Scientist: An arginine stands out on this target's helical face, with several acidic side chains of an 87-residue minibinder gathered around it. The target is a secreted Stenotrophomonas protein, or possibly one domain of it.

Target sequence: MTGRRLLVLLMLLWPGVLLAEQTAQMSAAYQPDTGRKDIDAGLVDINYYVERHPDAFVDALHHQSGVARPQLQQWLQQPGRQAADLYLACQLAVIVEQPCQQLLQARDAAGDEGWQAALQAQQIRLDNRQWRALRQAIVRSYQVWARPLPQRLRGG

Starting binder: VEEYIRRIRELKRGIREILRRSPELRRFWKKSYDWMLENLRELVEAYRGGADPAEVRAQAEALYNYAALLYADVVEDYKEELEKAAA

Modelled complex:
Amino acid sequence: MTGRRLLVLLMLLWPGVLLAEQTAQMSAAYQPDTGRKDIDAGLVDINYYVERHPDAFVDALHHQSGVARPQLQQWLQQPGRQAADLYLACQLAVIVEQPCQQLLQARDAAGDEGWQAALQAQQIRLDNRQWRALRQAIVRSYQVWARPLPQRLRGG
Amino acid sequence: VEEYIRRIRELKRGIREILRRSPELRRFWKKSYDWMLENLRELVEAYRGGADPAEVRAQAEALYNYAALLYADVVEDYKEELEKAAA
């Protein structure tokens, strides 16, 4: 009886412990559902990268997408924001020539239905060339970050 | 590092040959190809300039992975272009 109440009180009294547990659980359950397993694997790994290197993430995304650093920071800090969703919204925005805010809002509106539903709601269908361009944009990000490329994103 | 640079140059030649044959792919992949060229130049300069060997090797491996993926993507895109033309 005391251990159960003590555990709850410790979690409530230590916001960092509760936040870290929720963040880890959300990261473990994160399913971007782009319809491309290689892209999804990259996005899962990007969440881990941003947890450790948020400033480098924002810097790189600013340069690659043209979105202002303060705007990226504001979106990144929103409760419930998956860093990989922000990343993908702004990279897709470049490829399909739409505002990153529009794609991010569409992703938020799709909720648990994921990126395929978000893109369908915007009447966006990427062709094979555009999917390859997105993969290349992701690979360029890993180069900028000096981070090993996940196996599913490697050729051969 | 020299082996990576040699392999990257081989990939560059293969990509360039495809882009020479397809103006559409040249336009589409121009930024990716130019990015590879710029990074190859920087890698060679760092290597010849005596930068930290561990950092130069990591840079070389990363650029090789990028170039290999770009080559694979350009090849597949070209095959699809040829298939559409044959249909």

How do they meet?

Colleague: That arginine is the target's R132, flanked by R129 and R135. The binder's second and third helices offer acids there, and aromatic side chains along the stretch from R129 to Q143. Residues numbered above 100 all belong to the target. However believable they seem, these structures and binding effects are computed, not measured.

Scientist: What does D73→N, in the third helix, do?

Colleague: Predicted binding is much stronger. Aspartate forms a salt bridge with R135. Asparagine gives that up, keeps the packing against R132 and the hydrogen bond to Q136, and adds one to R132's backbone. Its amide can donate hydrogen bonds, unlike a carboxylate, which probably suits this spot. Elsewhere, the binder's W35 and N39 gain bonds to Q143, while S32 loses its bond to R140. This candidate becomes the incumbent.

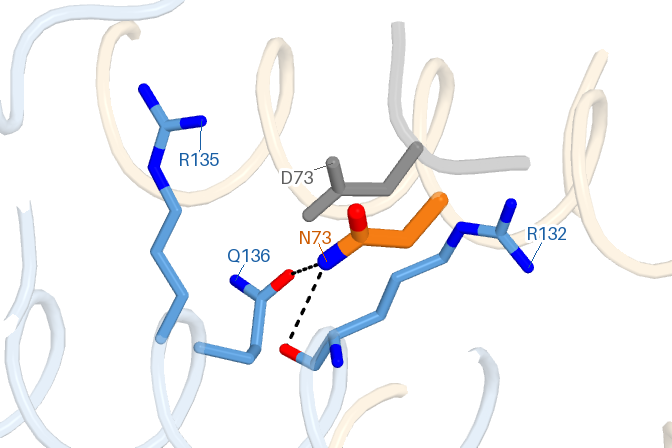
D73→N beside R132, R135 and Q136, with the old side chain gray, the new one orange and target residues blue. In every panel, a dashed line is a polar contact in that particular model; the text goes by what most predictions agree on, which may be fewer bonds.

Scientist: And F28→W with N39→W, in the second helix?

Colleague: That candidate is a far poorer predicted binder. W28 keeps phenylalanine's contacts with R129 and A133 and also reaches Q130. W39 rests against Q143 but lacks asparagine's hydrogen bond. The lost bond or the extra bulk may be responsible, and neither substitution is kept.

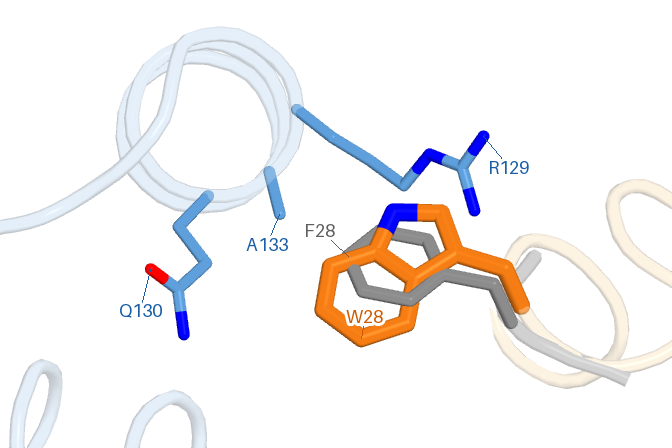
F28→W with target residues R129, Q130 and A133.

Scientist: How about A72→E and E80→D, in the third helix?

Colleague: The pair is predicted to be advantageous. Alanine has no lasting contact, whereas E72 reaches the backbone of the target's terminal G156 with a hydrogen bond. The shorter D80 gives up a bond to N128 but retains the salt bridge to R132. Their contributions can't be separated, and both join the incumbent.

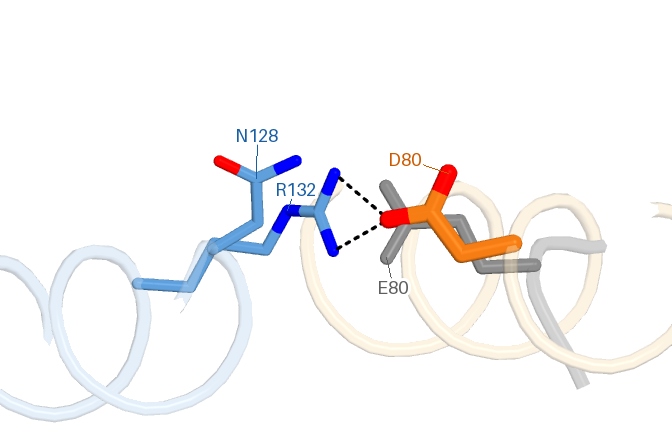
E80→D with target residues N128 and R132.

Scientist: What happens with L25→Q, in the second helix?

Colleague: It is predicted to bind far more weakly, so leucine stays. L25 only grazes R129, and glutamine makes no sustained target contact. Yet the binder shifts position, and its D77 loses the salt bridge to R129. Perhaps a nonpolar side chain here supports the binder's own helix packing.

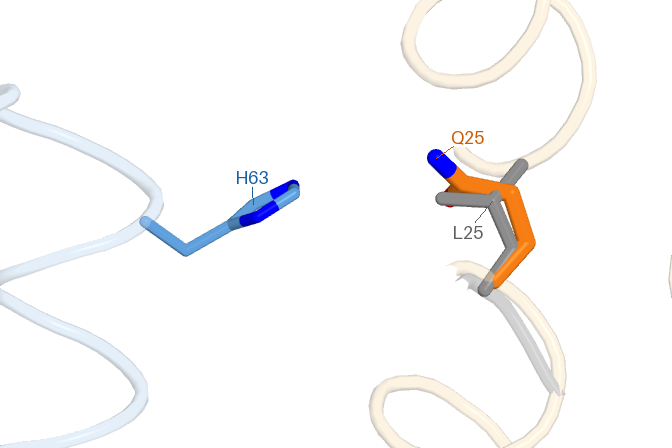
L25→Q and the target's H63, with the old binder overlaid on the new pose.

Scientist: Suppose we take E24→M with D80→Q?

Colleague: Predicted binding is much weaker. In the incumbent, E24 pairs with R129 and D80 with R132. Neither replacement carries a charge, and the candidate has no reliable placement on the target. Losing both salt bridges is a plausible cause, so the acids remain.

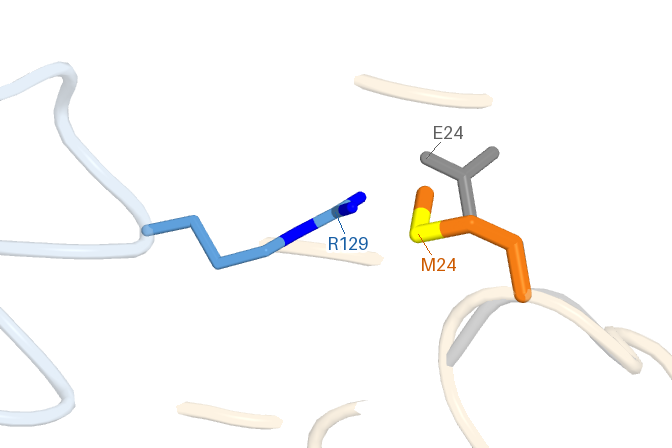
E24→M near the target's R129, with the variant overlaid on the earlier design's pose.

Scientist: What about Y66→G and L69→S, in the third helix?

Colleague: They are predicted to be severely damaging and are dropped. Tyrosine lies against Q136, V139 and R140, but glycine keeps only a backbone hydrogen bond to Q136. Leucine covers R135, Q136, V139 and G155; serine still touches V139 and bonds to R135 and Q136. The bonds from W35 and N39 to Q143 also vanish. New polar contacts apparently can't make up for so much lost packing.

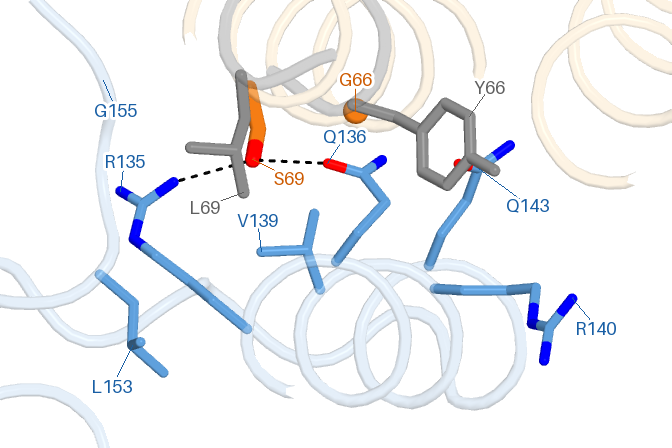
Y66→G and L69→S among target residues including R135, Q136, V139 and R140.

Scientist: How does A62→N, earlier in that helix, fare?

Colleague: It is a poorer predicted binder. Alanine nestles against Q143. Asparagine instead bonds to the backbone of R147, and the binder's W35 loses its hydrogen bond to Q143. The larger side chain may disturb the fit there, so alanine stays.

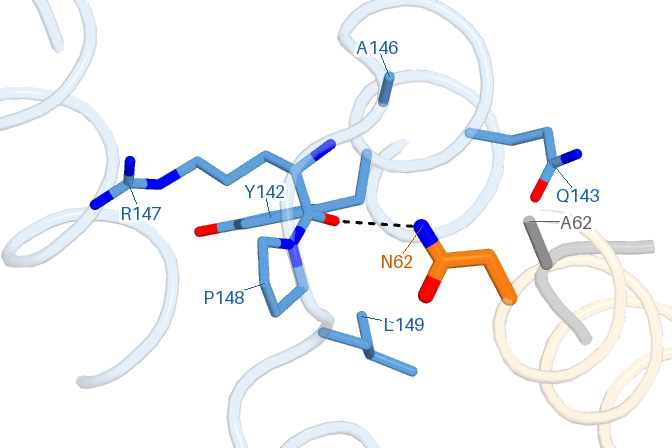
A62→N near target residues Q143, A146 and R147.

Scientist: And F28→D together with W35→N?

Colleague: This candidate is predicted to bind much more weakly and is set aside. F28 normally leans on R129 and A133, while W35 covers R140, Q143 and V144 and bonds to Q143. With both rings gone, no dependable binding position emerges. Small polar groups presumably can't replace that broad surface, even with an acid near an arginine.

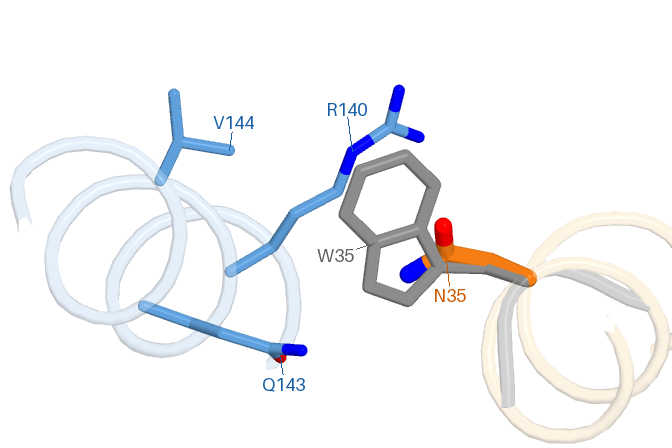
W35→N near R140, Q143 and V144, with the variant overlaid on the earlier design's pose.

Scientist: What comes of A62→H plus N73→Q?

Colleague: Predicted binding is far weaker, leaving the incumbent unchanged. Histidine keeps alanine's contact with Q143 and extends to A146 and R147, while Q73 reproduces asparagine's contacts with R132 and Q136. W35 again loses its bond to Q143, and L69 comes away from Q136. That fits crowding at position 62, although the longer Q73 could also contribute.

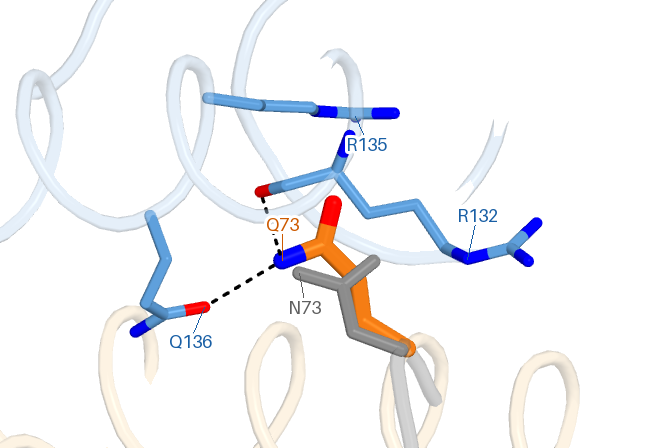
N73→Q with target residues R132, R135 and Q136.

Scientist: What if the substitutions are W29→Y and W35→Y?

Colleague: The result is a much poorer predicted binder, so both tryptophans stay. W29 spans R132, A133 and Q136, whereas Y29 holds no persistent contact. Y35 retains R140 and the bond to Q143 but misses V144. The binder's F28 also leaves A133. Tryptophan's larger ring system seems useful at one or both positions.

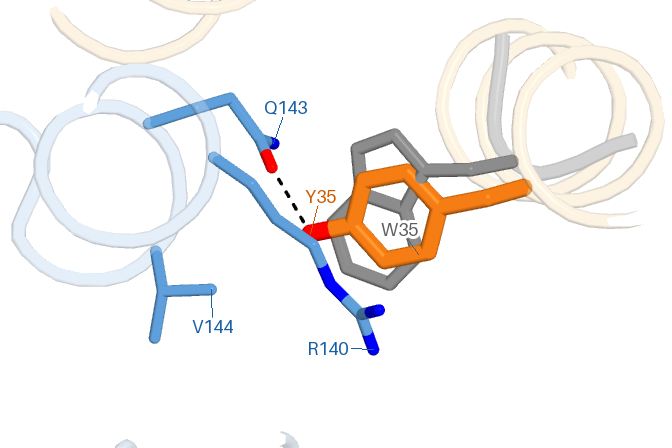
W35→Y with target residues R140, Q143 and V144.

Scientist: How does L25→V compare?

Colleague: It is predicted to be tolerated, with binding about unchanged, and the incumbent keeps leucine. Valine gives up the glancing contact with R129, and D77 loses its salt bridge to R132, at no evident cost. Alongside the glutamine result, this suggests that being nonpolar matters more here than touching the target.

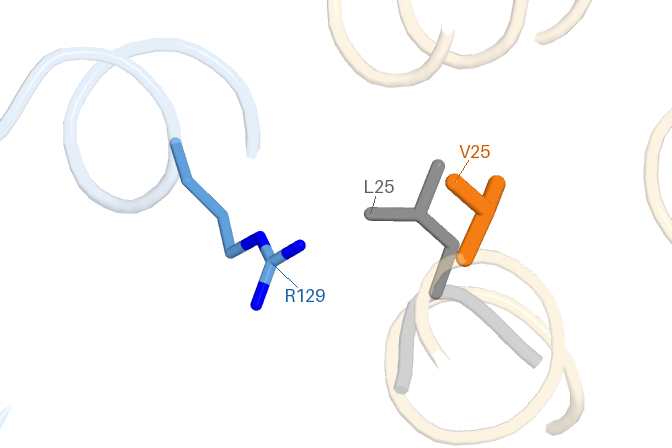
L25→V beside the target's R129.

Scientist: And D77→E, in the third helix?

Colleague: That substitution is predicted to be highly damaging and isn't kept. Aspartate bridges both R129 and R132. With glutamate the binder moves, and this side chain instead bonds to the target's H63, while the binder's N73 loses its bond to R132's backbone. The charge is identical, so the extra methylene probably spoils the geometry.

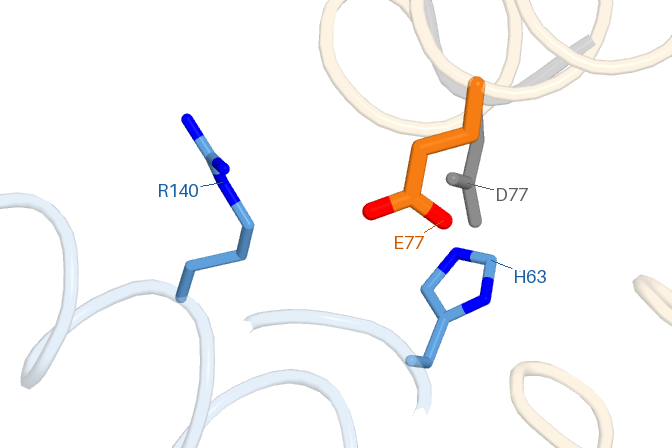
D77→E with the target's H63 and R140, the old binder overlaid on the new pose.

Scientist: What about Y66→K with L70→F?

Colleague: Predicted binding is much weaker, and the incumbent stands. Y66 and L70 both press against Q136, with tyrosine also covering V139 and R140. The candidate finds no convincing docked arrangement. Lysine brings positive charge near R140 and phenylalanine might crowd Q136, but neither effect is isolated.

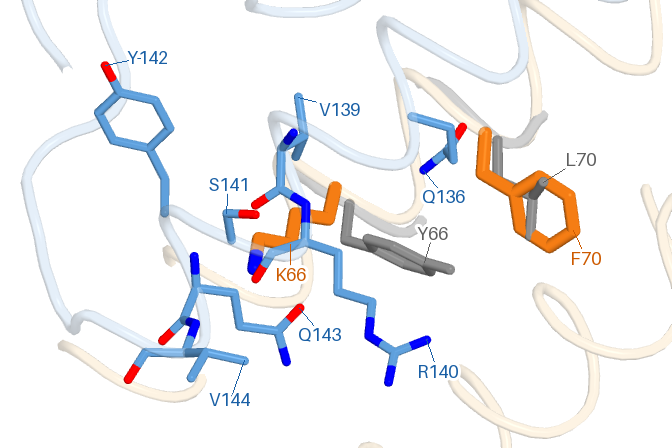
Y66→K and L70→F near Q136, V139 and R140, with the variant overlaid on the earlier design's pose.

Scientist: How do N39→Q and L69→V turn out?

Colleague: This candidate is predicted to bind more tightly and becomes the incumbent. Q39 preserves the hydrogen bond to Q143 and now packs against it too. Valine keeps leucine's contacts with R135 and V139, trading Q136 and G155 for R154. The binder's L63 and Y66 also meet Q143, and E72 gains a salt bridge to R135. The helices may seat more snugly, though the credit could belong to either substitution or both.

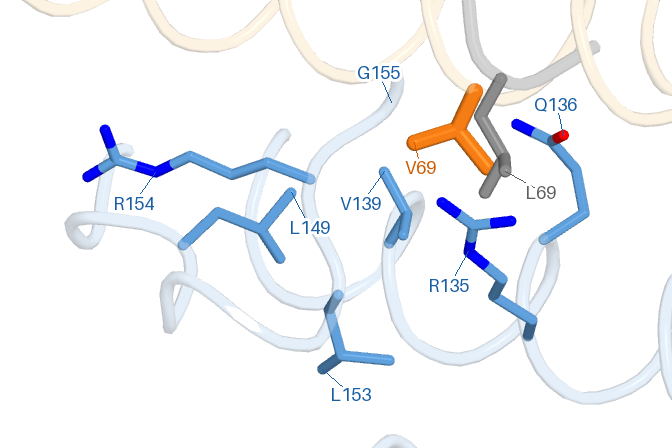
L69→V among target residues including R135, Q136, V139, R154 and G155.

Scientist: And L70→V with E76→R?

Colleague: It is a far poorer predicted binder, so neither is adopted. L70 sits against Q136 and E76 against R132, but the candidate has no trustworthy placement. Arginine could repel R132, and the shorter valine could leave a gap.

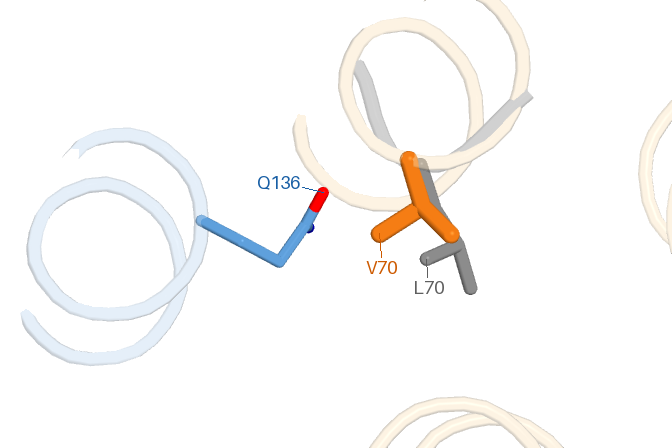
L70→V near the target's Q136, with the variant overlaid on the earlier design's pose.

Scientist: Which design comes out best overall?

Colleague: The one carrying N39→Q, L69→V, A72→E, D73→N and E80→D. Its predicted binding is much stronger than the starting design's, and its interface is modelled with confidence.

Final binder: VEEYIRRIRELKRGIREILRRSPELRRFWKKSYDWMLEQLRELVEAYRGGADPAEVRAQAEALYNYAAVLYENVVEDYKDELEKAAA

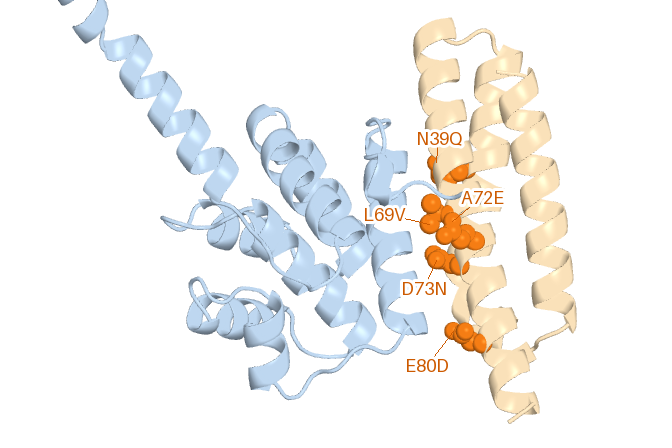
The whole final complex, with the target pale blue, the binder pale orange and side chains that differ from the start as orange spheres.

Scientist: So what does this target want from a binder?

Colleague: Around the target's R129, R132 and R135, the predictions favor acids at binder positions 24, 72, 76, 77 and 80, specifically aspartate at 77. Position 73 prefers neutral asparagine, which bonds to Q136 and R132's backbone. F28, W29, W35 and Y66 supply broad aromatic packing from R129 to V144, supported by nonpolar V69 and L70. The target's Q143 suits hydrogen bonds from W35 and Q39, with a small alanine at 62.

The predictions argue against lengthening residue 77, enlarging 62 or making 25 polar. They also disfavor shrinking the aromatics, removing acids or adding positive charge near the arginines, though those lessons rest on paired substitutions.